The target, a bacterial Tox-REase-7 domain-containing protein, had this sequence: MINPKQRIPSLSGTAKYRIPDELLHDQKILREIKNVSSQSYTNQLKDFNAWAKQNGYQFILEVRPGAKLSGPLQEAIKNGEIILKYIGQ

The starting design, a 93-residue minibinder, had this one: SVDELIDAFIAAMKPAVEALKKGKISESEFKKIIEENLEKFVIRVLLKDPGIKLSESQLRKLWKDPKNREKLKKLAQHYVEDVEMQLEYLLEQ

The two are predicted to dock like this:
């Protein structure tokens, strides 16, 4: 049996719950890793942001270097709601 | 992430859920579609675990045998439970 990742509620109601890649209780970090060439501000990412804000967590989004990010996602990063990092750094 | 794999499973199941509700497919046909998509889901989940030493082709071969299929489902038991709960949520919508 492989170790399960933790669930959080979907505050948007678009799923029963969401499963972030990491949920670090001690550090108050929610981390999601997106190994993709482009990324929009999906309901999944909105749910991660909303839950992190509600619970006092930092939302760190790791993307592939060179990934194209949609305008709304760039706005959330510029606002400081989402901390952008790159895979391999 | 597993969350993305769950979303992909649910997106693939949506047409089958609609067809079932409209009476266009039987419950037996629906269960076959579940098993086909569950195969994809379980194998993808297991391949994300570095402790799993089996290749994709080896996992697909194991899935063909009902006894091994149940062992693979048990290895990913928590995630199988997750996707089944999300499917139940979709059916209740």
């Amino acid at each position: 049996m492989i170790n399960p990742k933790q669930r959080i509620p979907s505050l948007s109601g678009t799923a029963k719950y969401r499963i972030p890649d990491e949920l670090l209780h001690d550090q108050k970090i929610l981390r999601e890793i997106k190994n993709v060439s482009s990324q929009s501000y999906t309901n999944q990412l909105k749910d991660f942001n909303a839950w992190a804000k509600q619970n006092g967590y930092q939302f760190i989004l790791e993307v592939r270097p060179g990934a194209k990010l949609s305008g709304p996602l760039q706005e959330a990063i510029k606002n400081g709601e989402i901390i952008l990092k790159y895979i391999g750094q | 992430s597993v969350d993305e794999l769950i979303d992909a499973f649910i997106a693939a199941m949506k047409p089958a859920v609609e067809a079932l509700k409209k009476g266009k497919i039987s419950e037996s046909e629906f269960k076959k579609i579940i098993e086909e998509n569950l195969e994809k889901f379980v194998i993808r989940v297991l391949l994300k675990d570095p402790g799993i030493k089996l290749s994709e082709s080896q996992l697909r071969k194991l899935w063909k045998d009902p006894k091994n299929r149940e062992k693979l489902k048990k290895l990913a038991q928590h995630y199988v439970e997750d996707v089944e709960m999300q499917l139940e949520y979709l059916l209740e919508q």

The site consisted mostly of loops. The binder's fourth helix lay against the target's N-terminal residues and the loop from Gly13 to Ile19, while its first helix presented acidic side chains to target Arg18, Lys34 and Gln44. All structures, and all verdicts on binding, were computed rather than measured. Each mutant was built on the best design so far, called the parent, and every substitution was in the binder.

Relative to the starting design, glutamate in place of both Asp3 and Met85 gave a poorer predicted binder. Asp3, in the first helix, had formed a salt bridge with target Arg18 and hydrogen bonds to target Gln44 and the Ile19 backbone. Met85, in the fourth, had only grazed the target. Glutamate's extra methylene may have spoiled the fit at position 3, but the mutant could not be placed reliably, and it was dropped.

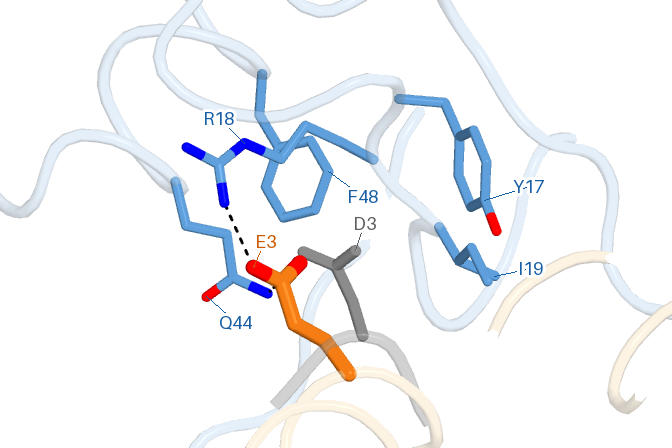
Glutamate in place of Asp3 near target Arg18, Ile19 and Gln44, with the old side chain gray, the new one orange and target residues blue. Each close-up shows one of several predicted models, with close polar atoms joined by dashes; the text counts only contacts that most of the models share.

Phenylalanine in place of Met85 and aspartate in place of Tyr89 made for a worse binder in the prediction. Tyr89, late in the fourth helix, had rested on target Ala15 and Lys16 and hydrogen-bonded to the Gly13 backbone. Aspartate was probably too short to do the same, although no dependable complex emerged to show it. The parent was kept.

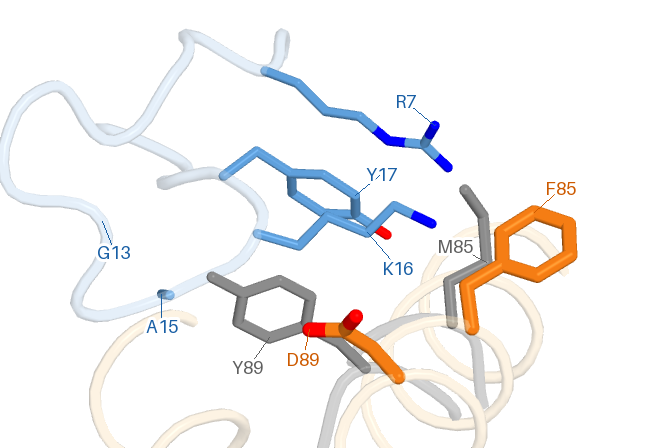
Aspartate in place of Tyr89 and phenylalanine in place of Met85, overlaid on the parent's pose near target Gly13, Ala15 and Lys16.

Tyrosine in place of Gln77 and phenylalanine in place of Gln86 likely disfavored complex formation. In the parent's fourth helix, Gln77 touched target Met1, and Gln86 hydrogen-bonded to the backbone of target Lys16 and Tyr17. A phenyl ring cannot replace an amide's hydrogen bonds, a plausible cost, though the mutant's position was uncertain. Neither substitution was retained.

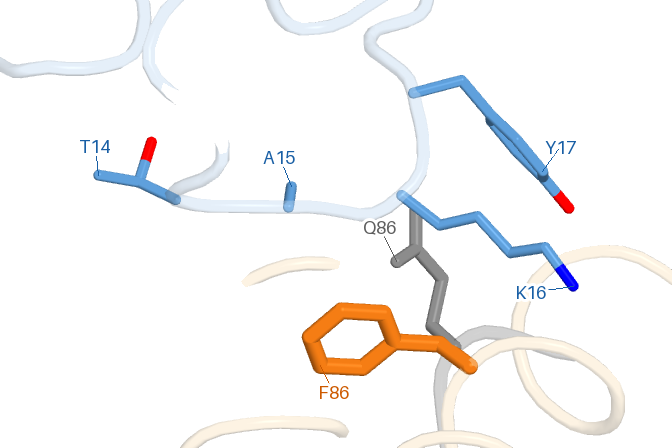
Phenylalanine in place of Gln86, overlaid on the parent's pose beside target Lys16 and Tyr17.

With threonine in place of Asp3 and lysine in place of Glu4, the binder was expected to bind less avidly than the parent. These first-helix acids had paired with target Arg18 and Lys34, respectively. Removing both and adding a positive charge presumably undermined that attraction. The mutant found no convincing pose and was discarded.

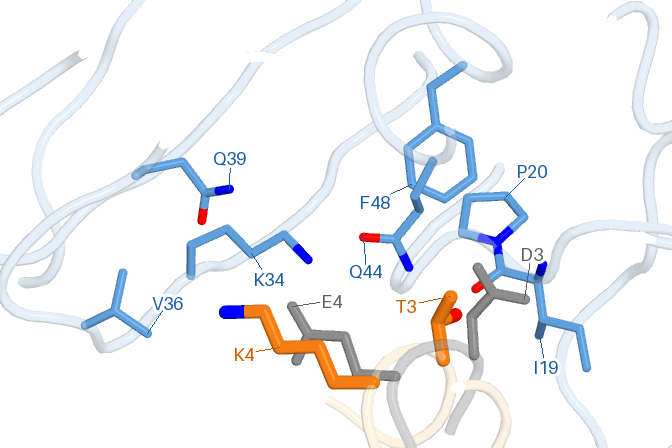
Threonine in place of Asp3 and lysine in place of Glu4, overlaid on the parent's pose near target Ile19, Lys34 and Gln44.

Compared with the parent, aspartate in place of Glu4 and glutamate in place of Gln86 gave a poorer modelled binder. The first shortened the acid facing target Lys34. The second removed a hydrogen-bond donor beside the target's backbone, which can matter even when shape is preserved. Without a trustworthy structure, neither could be singled out, and the parent stood.

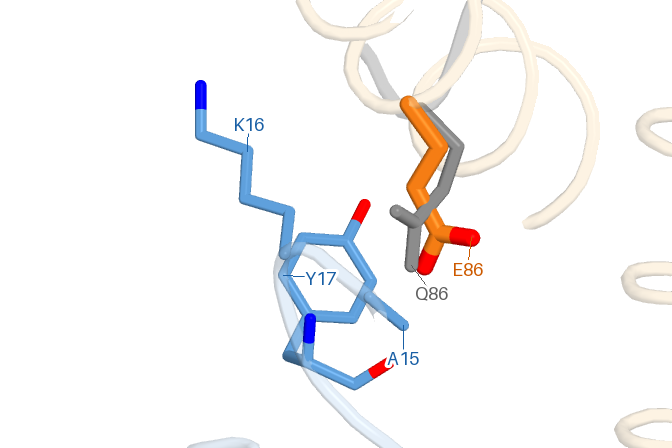
Glutamate in place of Gln86, overlaid on the parent's pose beside target Ala15, Lys16 and Tyr17.

Glutamate in place of both Asp7 and His78 made for a worse predicted binder. Asp7, in the first helix, had formed a salt bridge with target Arg18, and His78, in the fourth, had lain against target Met1 and Pro4. A carboxylate may have suited those nonpolar neighbours poorly, but the new contacts were unresolved. The mutant was set aside.

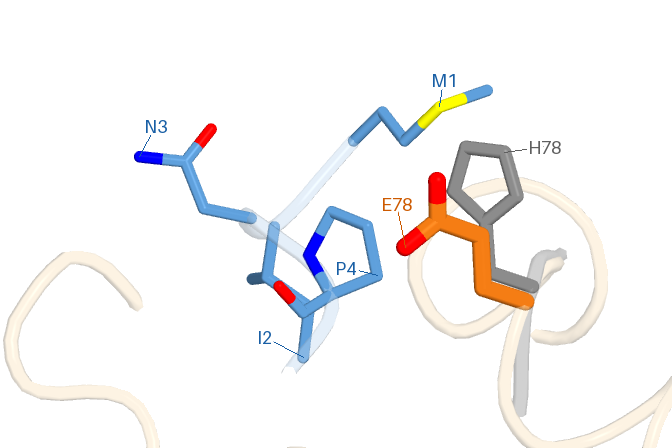
Glutamate in place of His78, overlaid on the parent's pose near target Met1 and Pro4.

Valine in place of Glu4 and tyrosine in place of Asp49 were predicted to disfavor complex formation. Valine could not keep the salt bridge to target Lys34, and tyrosine added bulk where a binder loop met target Ile2. Either might explain the result, as no clear binding arrangement emerged. The parent remained.

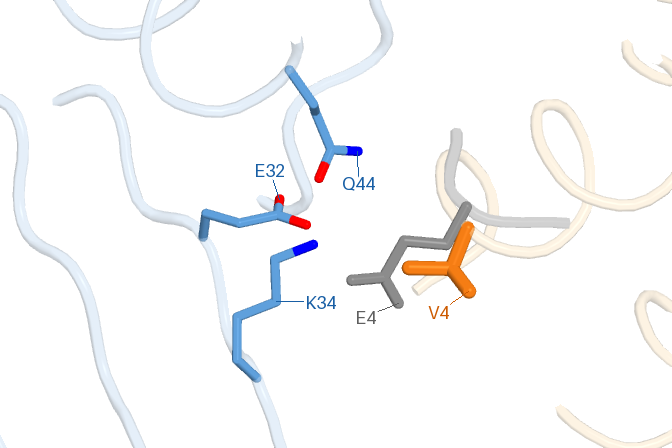
Valine in place of Glu4, overlaid on the parent's pose near target Glu32, Lys34 and Gln44.

The binder with glutamate in place of Asp7 and isoleucine in place of Leu75 was computed to bind less avidly than the parent. Leu75, in the fourth helix, had shared a backbone-to-backbone hydrogen bond with target Ile2. Isoleucine branches near the backbone and might have disturbed it, or the longer acid might have fitted target Arg18 less well. The pose was too uncertain to tell, and both were dropped.

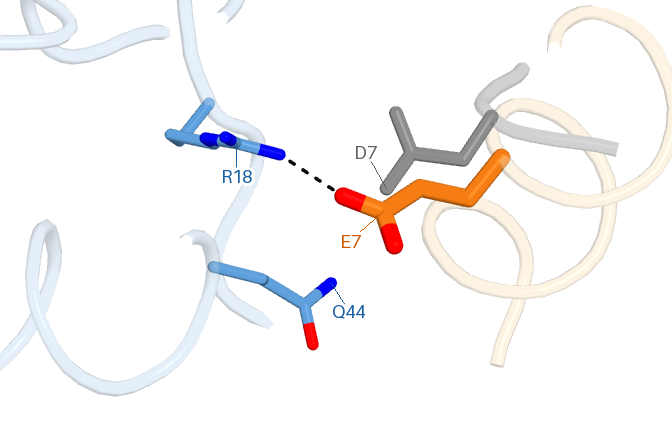
Glutamate in place of Asp7, with target Arg18 and Gln44.

Relative to the parent, tyrosine in place of His78 and tryptophan in place of Met85 produced a poorer predicted binder. Both enlarged fourth-helix side chains, the first beside target Met1 and Pro4, the second near target Arg7, Lys16 and Tyr17. Crowding was possible, but no reliable structure confirmed it. The parent was retained.

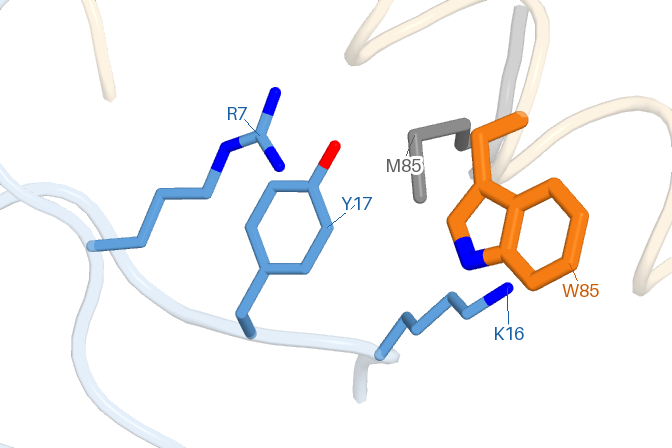
Tryptophan in place of Met85, overlaid on the parent's pose near target Arg7, Lys16 and Tyr17.

Methionine in place of Gln77 and asparagine in place of His78 made for a worse binder as modelled. Both original residues had leaned on target Met1. Losing the histidine ring perhaps left less surface against that residue and target Pro4, though the mutant's placement was doubtful. It went no further.

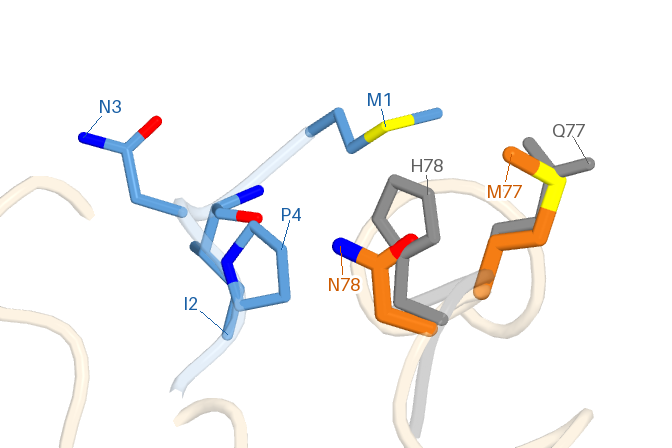
Asparagine in place of His78 and methionine in place of Gln77, overlaid on the parent's pose near target Met1 and Pro4.

Threonine in place of Ser1 and tyrosine in place of Gln86 likely worked against complex formation. The binder's N-terminal serine had hydrogen-bonded to target Glu32. Threonine kept a hydroxyl, whereas tyrosine put a large ring where an amide had met the target's backbone. The ring seemed the likelier problem, but this was inference without a credible pose. The parent stayed.

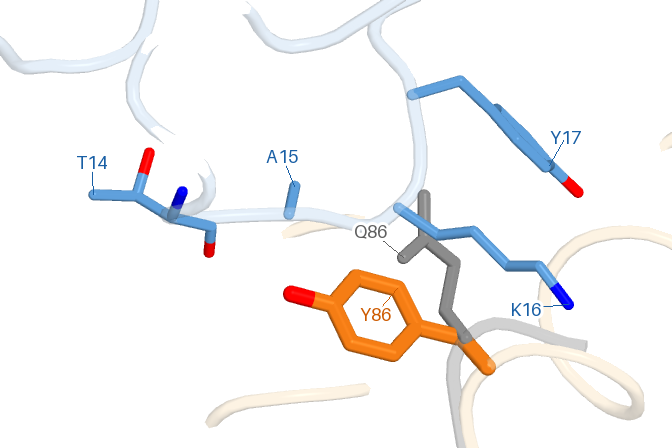
Tyrosine in place of Gln86, overlaid on the parent's pose beside target Thr14 through Tyr17.

With serine in place of Glu4 and methionine in place of Gln86, the binder was expected to bind less avidly than the parent. Serine lacked the charge to pair with target Lys34, and methionine, though about glutamine's size, lacked its amide. Lost polar contacts were a reasonable explanation, although the complex could not be modelled with confidence. Neither change was kept.

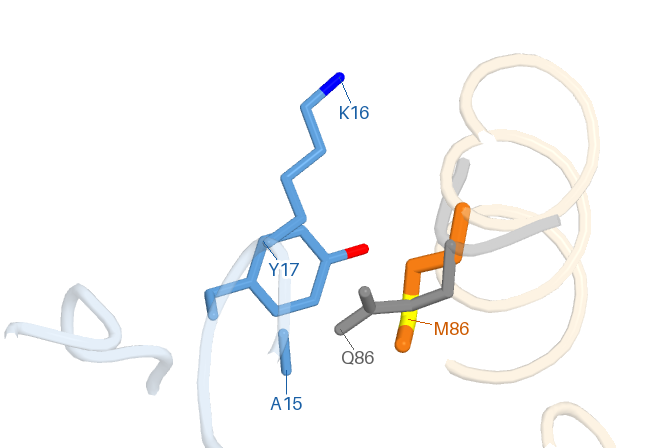
Methionine in place of Gln86, overlaid on the parent's pose beside target Ala15, Lys16 and Tyr17.

Relative to the parent, glutamate in place of Asp49 and phenylalanine in place of Tyr79 gave a far better predicted binder. Glu49 lay against target Ile2, as aspartate had. Tyr79, in the fourth helix, had touched Ile2 and hydrogen-bonded to the backbone of target Asn3 and Lys5, whereas Phe79 gave up those bonds and nestled against Ile2 and Lys5. Binder Asp82 also lost its backbone hydrogen bond to target Tyr17.

A buried hydroxyl must repay the cost of leaving water, so a plain ring may have suited this spot better despite the lost bonds. However, neither substitution was tested alone. This mutant became the parent.

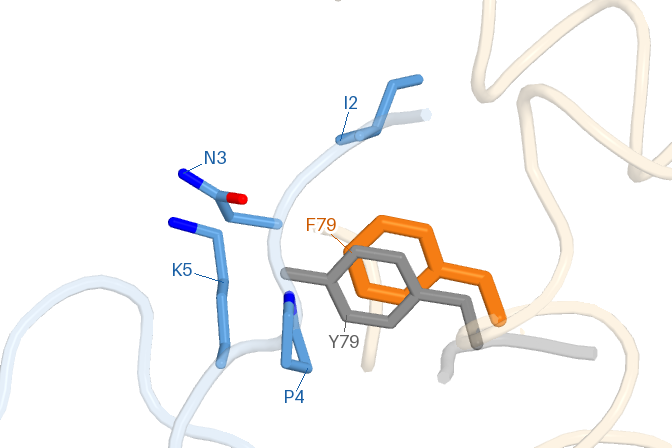
Phenylalanine in place of Tyr79, with target Ile2, Asn3, Pro4 and Lys5.

Lysine in place of Ser1 and methionine in place of Glu4 made for a far worse predicted binder. They removed the hydroxyl that had bonded to target Glu32 and the acid that had paired with target Lys34, possibly loosening the start of the first helix. No secure pose was found, and the parent was kept.

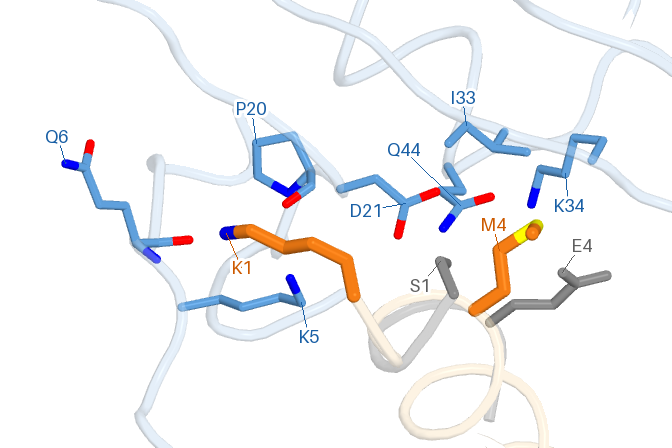
Lysine in place of Ser1 and methionine in place of Glu4, overlaid on the parent's pose near target Asp21, Lys34 and Gln44.

Tyrosine in place of Ser1 and phenylalanine in place of Gln77 were predicted to disfavor complex formation strongly. Rings replaced the smaller polar side chains that had met target Glu32 and Met1, respectively. They may have been hard to accommodate, but the uncertain structure offered no explanation. The parent stood.

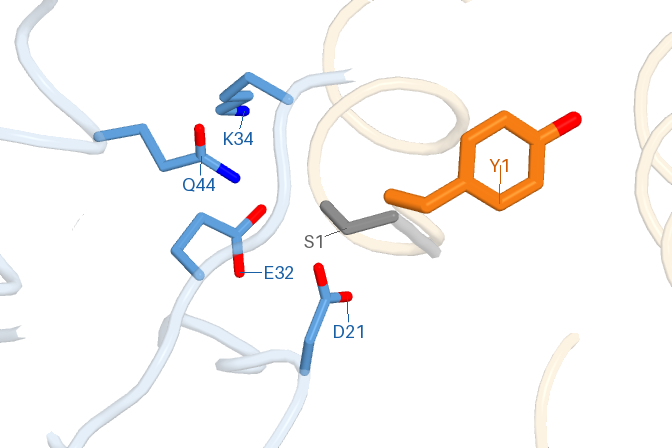
Tyrosine in place of Ser1, with target Asp21, Glu32, Lys34 and Gln44.

The binder with phenylalanine in place of both Leu75 and His78 was expected to bind far less avidly than the parent. These positions lay a helical turn apart, where the parent met target Met1, Ile2 and Pro4. The added bulk might have displaced the backbone hydrogen bond to Ile2, though the new contacts could not be established. The mutant was discarded.

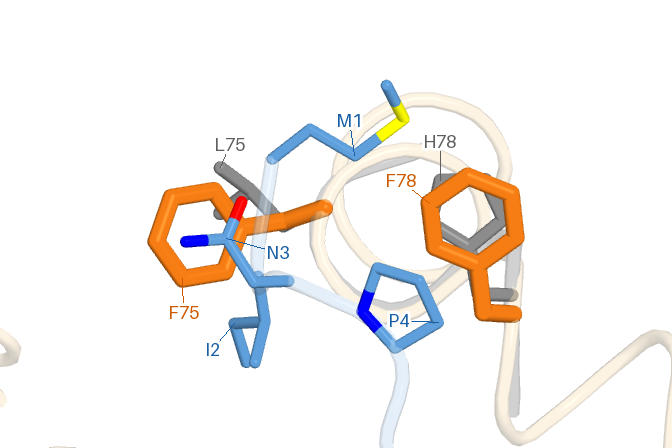
Phenylalanine in place of both His78 and Leu75, overlaid on the parent's pose near target Met1, Ile2 and Pro4.

Relative to the parent, aspartate in place of Glu4 and phenylalanine in place of His78 gave a better predicted binder. Asp4 kept the salt bridge to target Lys34 and gained a hydrogen bond to target Gln44, although it no longer packed against Lys34 and sat near the like charge of target Glu32. Binder Asp3 lost its packing against Gln44. Phe78 covered target Met1 and Pro4 as histidine had, perhaps matching their nonpolar surfaces better.

Both substitutions were carried forward. Each had appeared earlier in a losing pair, suggesting that its partner there, or the surrounding sequence, had mattered.

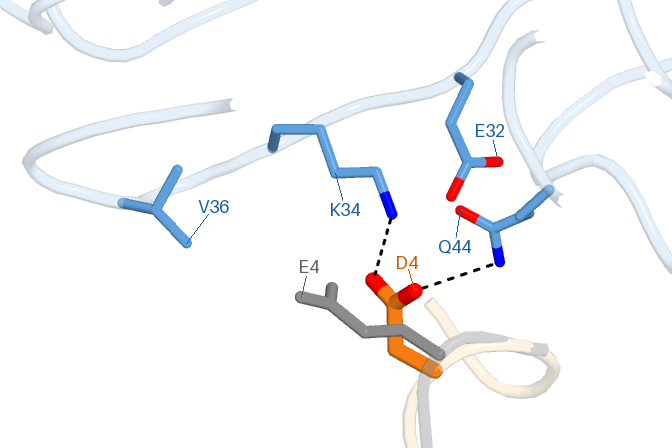
Aspartate in place of Glu4, with target Glu32, Lys34, Val36 and Gln44.

The best design overall carried Asp4, Glu49, Phe78 and Phe79. It had a confidently modelled interface and was predicted to bind far better than the starting design.

Its sequence was: SVDDLIDAFIAAMKPAVEALKKGKISESEFKKIIEENLEKFVIRVLLKEPGIKLSESQLRKLWKDPKNREKLKKLAQFFVEDVEMQLEYLLEQ

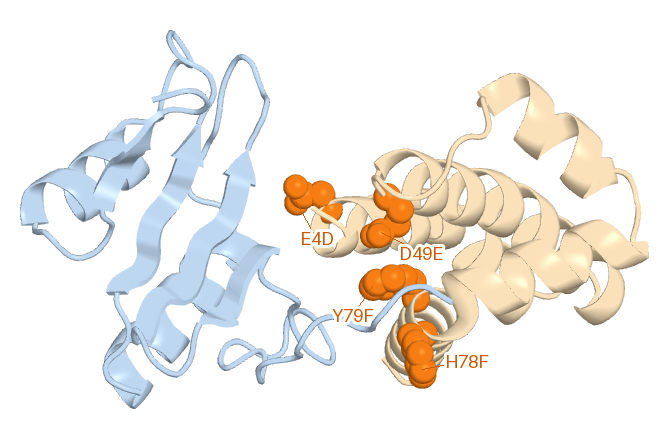
The whole final complex, with the target pale blue, the binder pale orange and the side chains that differ from the start as orange spheres.

Taken together, the predictions favored nonpolar rings at binder positions 78 and 79, against target Met1, Ile2, Pro4 and Lys5, supported by the binder's Glu49, Gln77 and Leu75 backbone. Along the first helix they favored short acids, with Asp3 and Asp7 facing target Arg18 and Asp4 facing target Lys34, preceded by a small Ser1 bonded to target Glu32. Further along the fourth helix, the preferred design paired Asp82 with target Arg7, rested Met85 on target Lys16 and Tyr17, and used Gln86 and Tyr89 to hydrogen-bond to the target's loop backbone.

The predictions argued against removing the negative charge at binder position 4, replacing Gln86 or Leu75, lengthening Asp3 or Asp7, and placing aromatic rings at positions 1, 77 or 85. Because every mutant carried two substitutions, these cautions rested on combinations, and were firmest where several different replacements fared alike.